Q: What is the target, and what does the binder hold on to? These are the two sequences, numbered sequentially along each chain.
Target, a bacterial response regulator: MNSINLLIVDDEKRFLSTAKRLLDKRGMDTTICSNGPDALKILEECSIDVVLLDIKMPGGIDGMELLRRIRQERPDIEVILLTGHVSVESAVEGLKLGAFDYLLKPLTISEIQAKVEEAFARKQTKKEVARREEVDEGTDRPLTAGTRSTG
Starting binder, a nanobody: QVQLQESGGGLVQAGGSLRLSCAAAGRTSSIKAMGWFRQAPGKEREFVGTMDWKTGNTYYADSVKGRFIISRDNAKNTVYLQMNSLKPEDTAVYYCAASELGYYDEEFYIYWGQGTQVTVSS

A model of the two together, with the target as the first chain:
Amino acid sequence: MNSINLLIVDDEKRFLSTAKRLLDKRGMDTTICSNGPDALKILEECSIDVVLLDIKMPGGIDGMELLRRIRQERPDIEVILLTGHVSVESAVEGLKLGAFDYLLKPLTISEIQAKVEEAFARKQTKKEVARREEVDEGTDRPLTAGTRSTG
Amino acid sequence: QVQLQESGGGLVQAGGSLRLSCAAAGRTSSIKAMGWFRQAPGKEREFVGTMDWKTGNTYYADSVKGRFIISRDNAKNTVYLQMNSLKPEDTAVYYCAASELGYYDEEFYIYWGQGTQVTVSS
Repeated sequence: MNSINLLIVDDEKRFLSTAKRLLDKRGMDTTICSNGPDALKILEECSIDVVLLDIKMPGGIDGMELLRRIRQERPDIEVILLTGHVSVESAVEGLKLGAFDYLLKPLTISEIQAKVEEAFARKQTKKEVARREEVDEGTDRPLTAGTRSTG
Repeated sequence: QVQLQESGGGLVQAGGSLRLSCAAAGRTSSIKAMGWFRQAPGKEREFVGTMDWKTGNTYYADSVKGRFIISRDNAKNTVYLQMNSLKPEDTAVYYCAASELGYYDEEFYIYWGQGTQVTVSS
């Protein structure tokens, strides 16, 4: 199984350092940052499959604005919103902007891992559909790769 | 900042009940979760259950679900663990723990009590 390239964006550095350690032990390739500008730079410079994004970050670009930017510039990246109870309305708005889903605190690293794996599976399904559409319009046949029966 | 003190441990026969208390003192306004872990001799510490401090919602390990109940008093500085239908495998040192973060994994709990022994005889 290939490692998932995960970016976590959250202003709580204690969460970031611990979450990276725990998720990397579970087979992820986790990159962390504490603000929107650094997140955008990482997305330009690194291969990222999934973003876990805290909706509320003080002092600048909040998670909703970062989500909007990612969906505009990199629609191939799936975004999962992480929220507390007082931010559920913002999370619902984020789904309308194209976030894959949201996770409500409190939760475990296993729950984060499961949601990240779901988002990655959808990314891979979208990639496979897009490849099939190119073959239907193009002259080349796709390679006879194994068929995945689950998402 | 936050000091936690467990009480209420002891010896009880299988099938019995026991209630643990955990009092929090200090800068308790930063707490987002308070919960319980336990460690049996020769084993790693394991999650028992926790309460989200804002909502009061509770979450439990499968091994205790339906038998253990976490509650708090009106002062909101004390959390309780009501342990019912106790089994010998529940024998452990029980720790109260608190987190300033909204995550259940042990690694996110930064305040810990000294522990209280619960022994369940067969």

A: The target is a bacterial response regulator, a signalling protein typically switched by phosphorylation; the chain shown may be only one domain of it. Every verdict here comes from scores computed on modelled interfaces, not from measured affinities, so whether any of these designs really binds is unknown.

The modelled site joins a helical stretch of the target, R14 to L22, to the loop K105 to T108 and the start of the helix that follows, around I109. It is largely greasy, with charge at R14 and K105. The nanobody reaches it mainly through CDR3, residues E100 to F108, while Y59 in CDR2 rests on the target's P106.

Q: Take Y103→E first. Y103 sits in CDR3 and lies against the target's F15, L82, K105 and L107. What happens when it becomes a glutamate?

A: The change is predicted to be strongly damaging, and the starting design remains the current lead. The model finds no dependable placement for E103, so its contacts can't be read. A likely reason is that a charged side chain without a ring is a poor substitute among F15, L82 and L107.

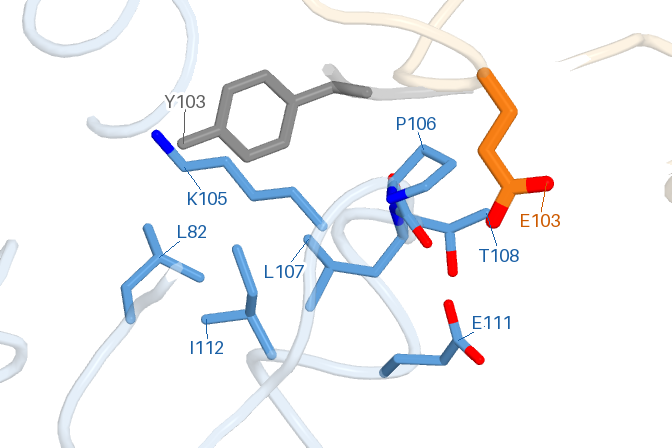
Close-up of Y103→E, laid onto the earlier design's pose, with the old side chain gray, the new one orange and target residues including L82, K105 and L107 blue. In every panel, a dashed line is a polar contact in that particular model; the description keeps to bonds found in a majority of the models.

Q: What about D105→S? D105, also in CDR3, touches the target's T108 and I109, and its side chain hydrogen-bonds to the backbone of I109.

A: Strongly damaging, by the prediction; the lead is unchanged. The modelled pose is too uncertain to say what S105 touches. Serine is smaller and carries no charge, so it probably can't replace the aspartate's hold on I109.

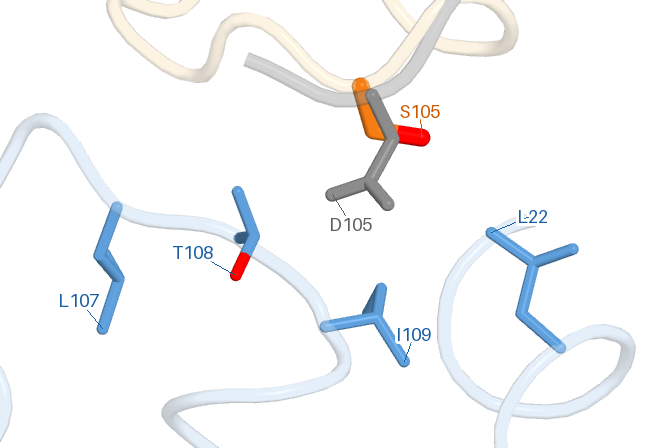
Close-up of D105→S, laid onto the earlier design's pose, with target residues L22, L107, T108 and I109.

Q: F108→I trades one greasy side chain for another. F108 nestles among F15, T18, L22 and I109 of the target. Is isoleucine enough?

A: This mutant is predicted to be far worse than the current lead, which stays in place. No reliable position emerges for I108. Isoleucine keeps the greasy character but loses the flat ring and some bulk, which may be what this pocket needs.

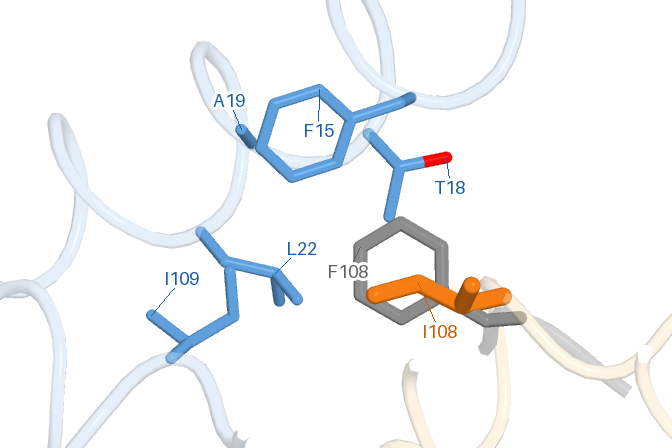
Close-up of F108→I, with target residues F15, T18, A19, L22 and I109.

Q: Back to position 103, with Y103→V. The tyrosine still touches F15, L82, K105 and L107. Does a small greasy residue serve there?

A: The prediction is again strongly damaging, and the change is dropped. V103 has no trustworthy modelled contacts. Valine suits greasy neighbours in polarity, so the loss more likely reflects its small size and missing ring.

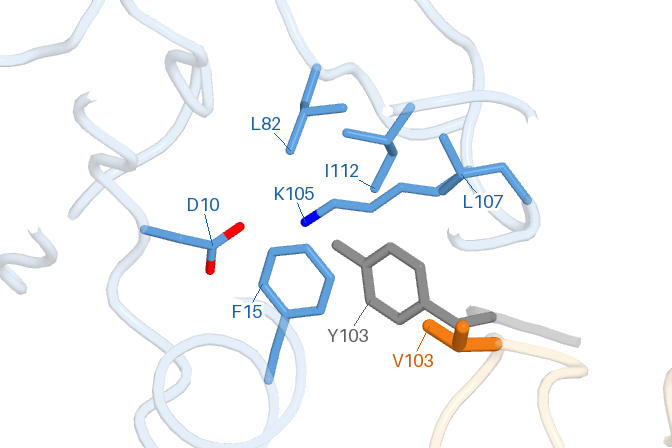
Close-up of Y103→V, with target residues including F15, L82, K105 and L107.

Q: D105→E keeps the negative charge and adds length. The aspartate contacts T108 and I109 and bonds to the backbone of I109. Is the charge what counts?

A: Not by itself, it seems: the mutant is predicted to be strongly damaging, and the lead keeps D105. The model can't place E105 with confidence. The longer side chain may not fit where the shorter acid does.

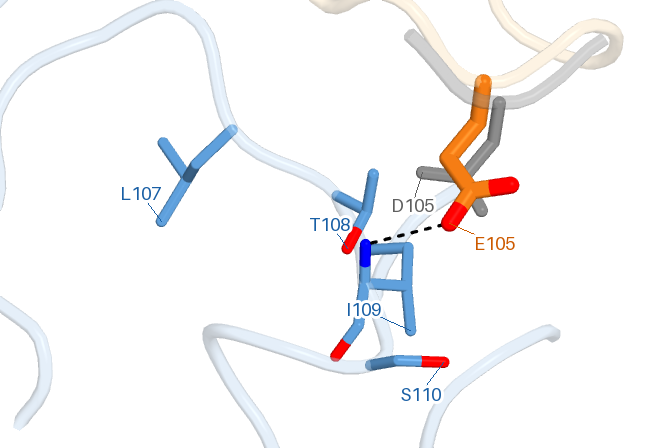
Close-up of D105→E, with target residues L107, T108, I109 and S110.

Q: L101→F enlarges a greasy CDR3 residue that rests on the target's E12, R14 and F15. Does the extra surface help?

A: The change is predicted to be strongly damaging, so leucine stays. Where F101 would settle is unclear in the model. The ring may simply be too large for the space leucine fills.

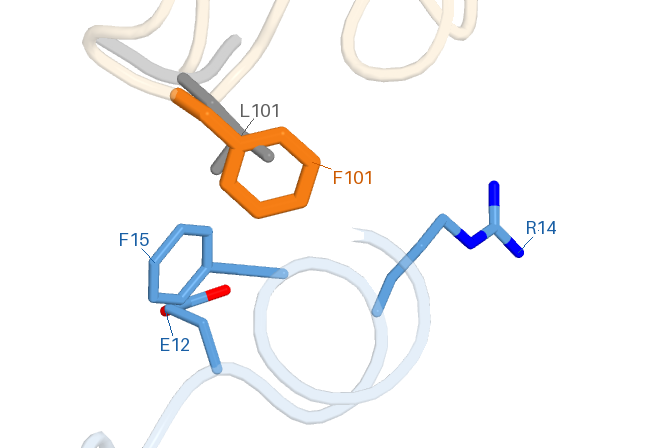
Close-up of L101→F, with target residues E12, R14 and F15.

Q: And the opposite direction, L101→A, which trims the side chain that touches E12, R14 and F15?

A: Also strongly damaging by prediction, and not kept. A101 gets no dependable placement either. Alanine probably offers too little surface, which, together with the phenylalanine result, suggests that a side chain of about leucine's size suits this spot.

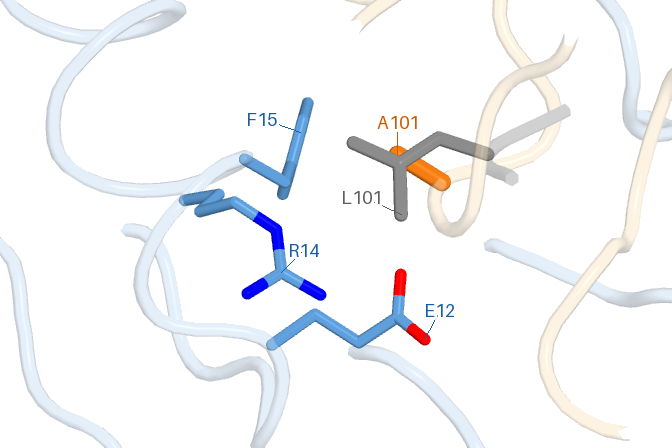
Close-up of L101→A, with target residues E12, R14 and F15.

Q: E100→V removes a charge. E100 forms a salt bridge with the target's R14. Can a greasy side chain take its place?

A: The mutant is predicted to fall far below the current lead, and E100 is retained. The model gives no firm contacts for V100. Valine can't pair with the positive charge of R14, which is the likeliest cause.

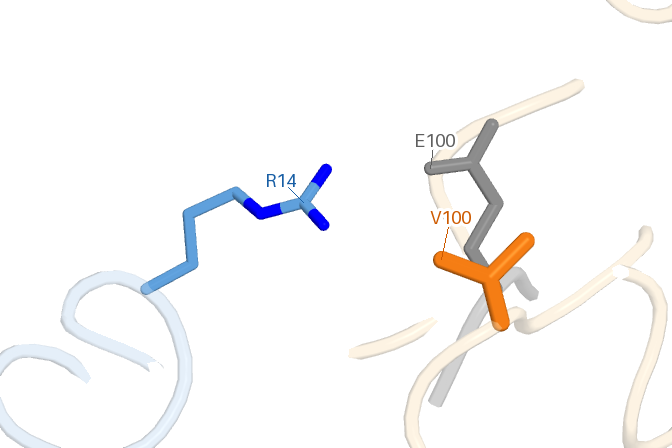
Close-up of E100→V, with target residue R14.

Q: Y104→M replaces another CDR3 tyrosine. Y104 lies on the target's P106, L107 and T108, and its backbone hydrogen-bonds with the backbone of L107. What does methionine do?

A: This change is predicted to be advantageous, and it is carried forward: the current lead now has M104. The contacts are the same as before, including the backbone bond to L107, so they don't explain the gain. They do show that this position needs no aromatic ring.

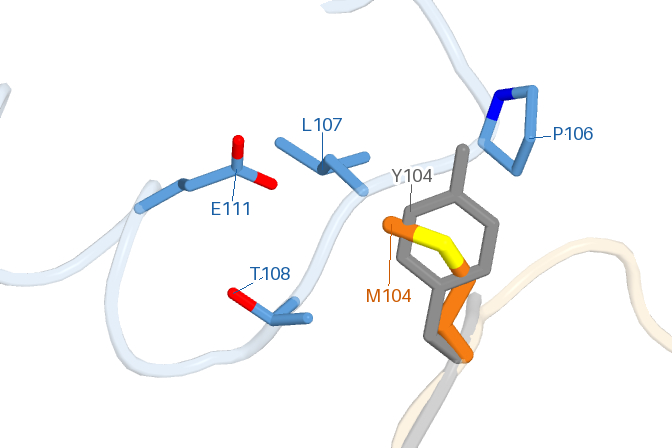
Close-up of Y104→M, with target residues P106, L107, T108 and E111.

Q: On that lead, consider Y59→A. Y59, in CDR2, rests on the target's P106. How much does it matter?

A: The prediction is damaging, though less severely than for many of the CDR3 changes, and Y59 stays. A59 has no lasting contact with the target. Alanine is probably too small to cover P106.

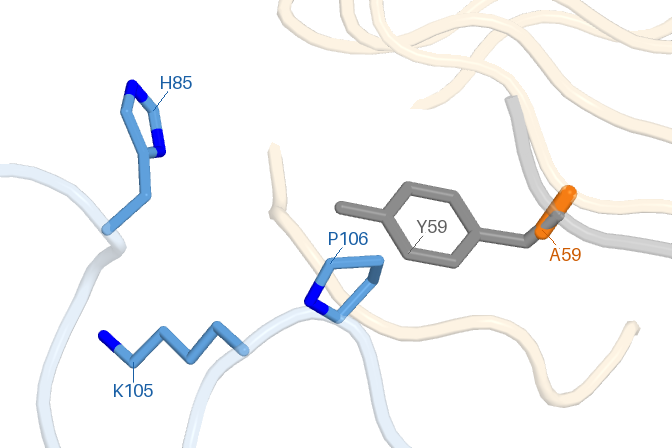
Close-up of Y59→A, with target residues H85, K105 and P106.

Q: E100→Q is a gentler test of the pairing with R14. It keeps nearly the same shape as glutamate but has no charge. Is that enough?

A: It is predicted to be damaging, so the lead keeps E100. Q100 still touches R14 and hydrogen-bonds to it, but the salt bridge is gone. That fits the idea that the negative charge itself contributes here.

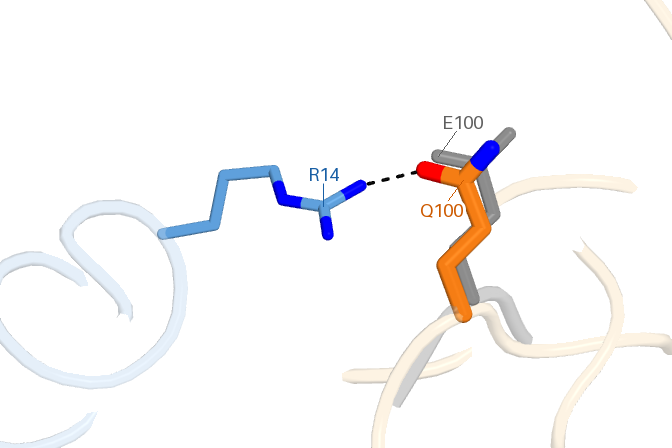
Close-up of E100→Q, with target residue R14.

Q: F108→P returns to the phenylalanine set among F15, T18, L22 and I109. What does proline do there?

A: It is predicted to be strongly damaging, and the change is not kept. P108 has no reliable modelled position. Like isoleucine, proline lacks the aromatic ring, and it is smaller and more rigid as well.

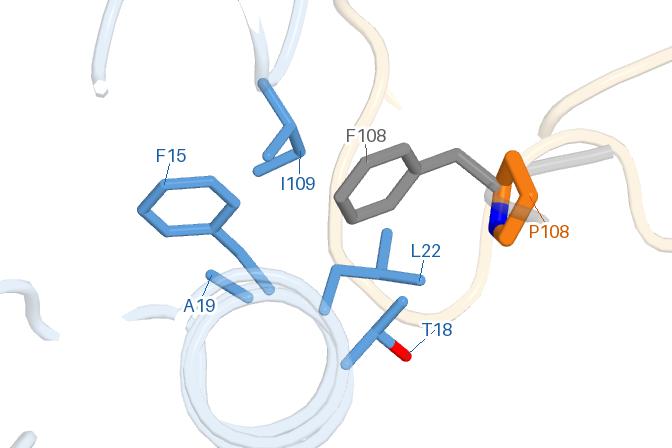
Close-up of F108→P, laid onto the earlier design's pose, with target residues F15, T18, A19, L22 and I109.

Q: D105→H puts a ring where the aspartate touches T108 and I109 and bonds to the backbone of I109. Could histidine stand in?

A: The prediction says no: the change is strongly damaging, and the lead holds. The contacts of H105 can't be read with any confidence. Histidine is bulkier and lacks the acid's negative charge, so it probably misses on both counts.

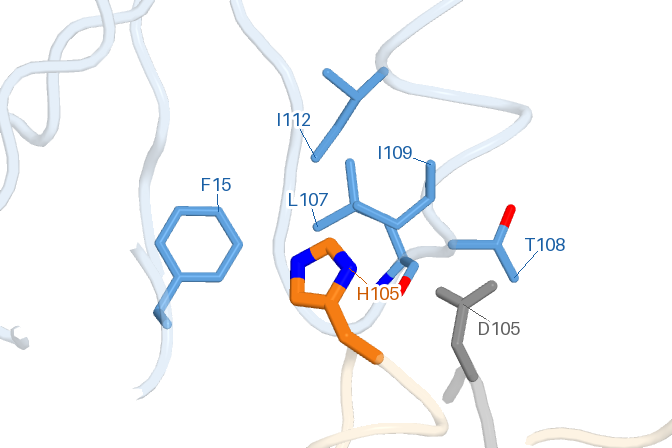
Close-up of D105→H, laid onto the earlier design's pose, with target residues including L107, T108 and I109.

Q: Y103→L offers more greasy bulk than valine, in place of the tyrosine that touches F15, L82, K105 and L107. Does that rescue the position?

A: No, leucine is predicted to be strongly damaging too, and Y103 remains. The model settles on no clear pose for L103. Added greasy bulk doesn't appear to make up for the lost ring.

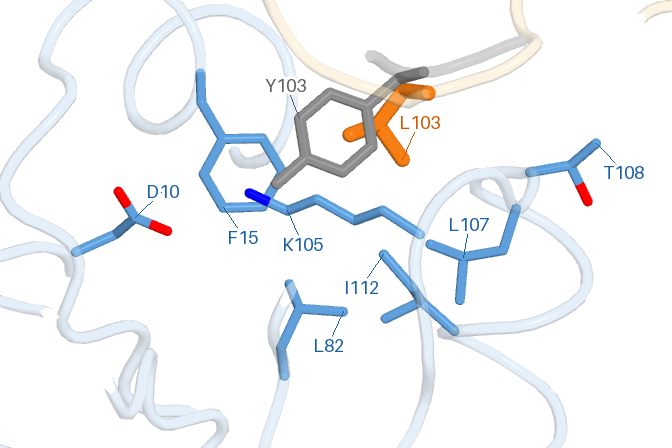
Close-up of Y103→L, with target residues including F15, L82, K105 and L107.

Q: And Y103→I, at the same spot and against the same four target residues?

A: Strongly damaging once more, by prediction, so tyrosine stays. Here some contacts can be read: I103 still touches F15 and K105 but loses L82 and L107. The smaller, ringless side chain probably can't span the whole patch.

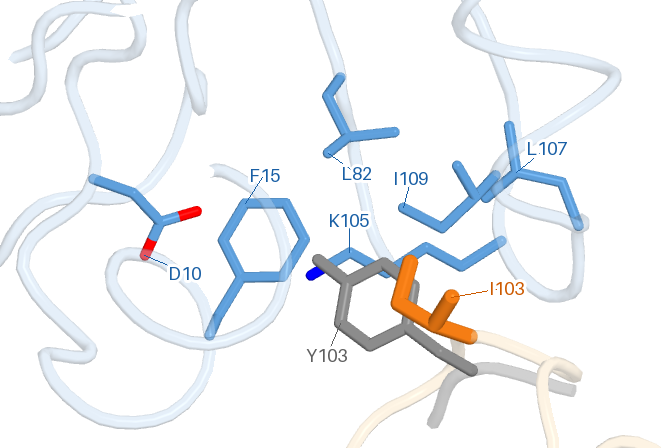
Close-up of Y103→I, with target residues including F15, L82, K105 and L107.

Q: G102→D gives a side chain to a CDR3 glycine that only grazes K105, P106 and L107 of the target. What does the aspartate add?

A: The change is predicted to be advantageous, and D102 joins M104 in the current lead. D102 now lies firmly against K105 and P106, although Y103 loses its contact with L82. The likely benefit is the extra surface, since glycine has no side chain to offer.

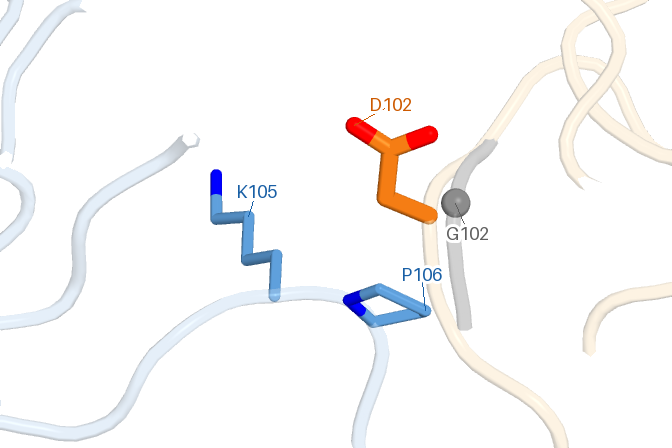
Close-up of G102→D, with target residues K105 and P106.

Q: A33→L moves to CDR1, where A33 has no steady contact with the target. Can a larger side chain reach it?

A: It can in the model, and the mutant is predicted to be advantageous; L33 is carried forward. The new leucine rests on P106. A greasy side chain long enough to cover the proline is the probable reason.

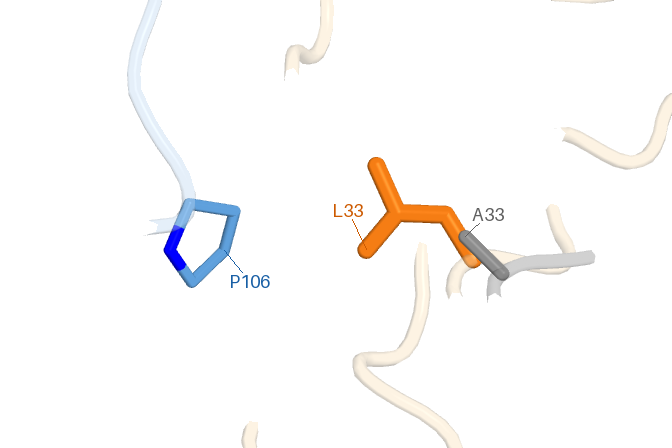
Close-up of A33→L, with target residue P106.

Q: D102→W swaps the newer aspartate for a large aromatic. D102 touches K105 and P106, and its backbone bonds with that of L107. Does tryptophan do better?

A: It is predicted to be tolerated, with about the same standing as the current lead, so D102 stays. W102 keeps the contacts with K105 and P106 and the backbone bond to L107. A negative charge therefore seems unnecessary here, as long as a side chain covers this surface.

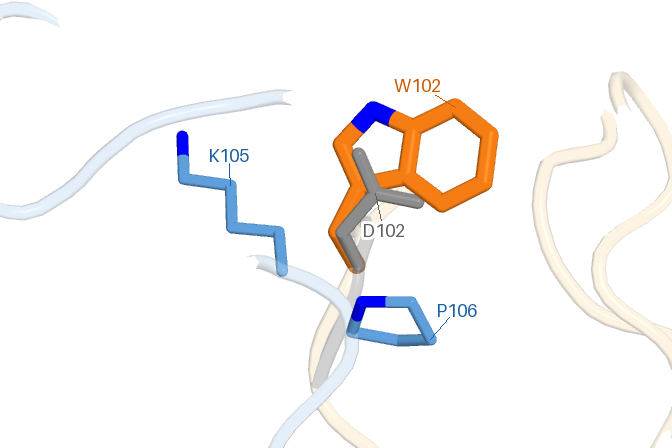
Close-up of D102→W, with target residues K105 and P106.

Q: Which design comes out best overall?

A: The best is the lead carrying Y104→M, G102→D and A33→L. It is predicted to be far better than the start, with a confident modelled interface.
Final binder: QVQLQESGGGLVQAGGSLRLSCAAAGRTSSIKLMGWFRQAPGKEREFVGTMDWKTGNTYYADSVKGRFIISRDNAKNTVYLQMNSLKPEDTAVYYCAASELDYMDEEFYIYWGQGTQVTVSS

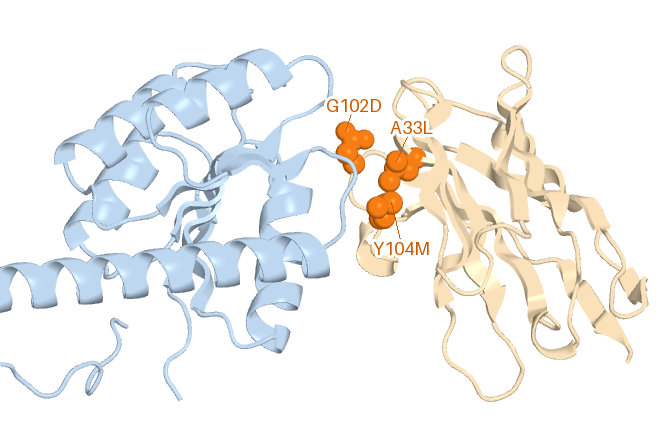
The whole final complex, with the target pale blue, the binder pale orange and the side chains that differ from the start as orange spheres.

Q: So what does this target want from a binder?

A: The predictions favor a CDR3 that keeps a few exacting side chains. Position 103 wants its tyrosine against F15 and L107, since glutamate, valine, leucine and isoleucine all fail; other aromatics are untested. Position 108 likewise favors phenylalanine among F15, T18, L22 and I109, over isoleucine or proline. Position 105 wants aspartate for I109, and neither a longer acid nor serine or histidine replaces it. Position 101 favors leucine over both a larger and a smaller greasy residue. Position 100 wants a negative charge facing R14.

Around P106 the demands look looser. Y59 is worth keeping, leucine at 33 adds cover, and methionine improves on tyrosine at 104 for reasons the contacts don't show. At 102, either aspartate or tryptophan serves, and both put a side chain over K105 and P106.

What to avoid is trimming the side chains that cover P106, removing the charge opposite R14, or assuming that a similar residue will do at 101, 103, 105 or 108.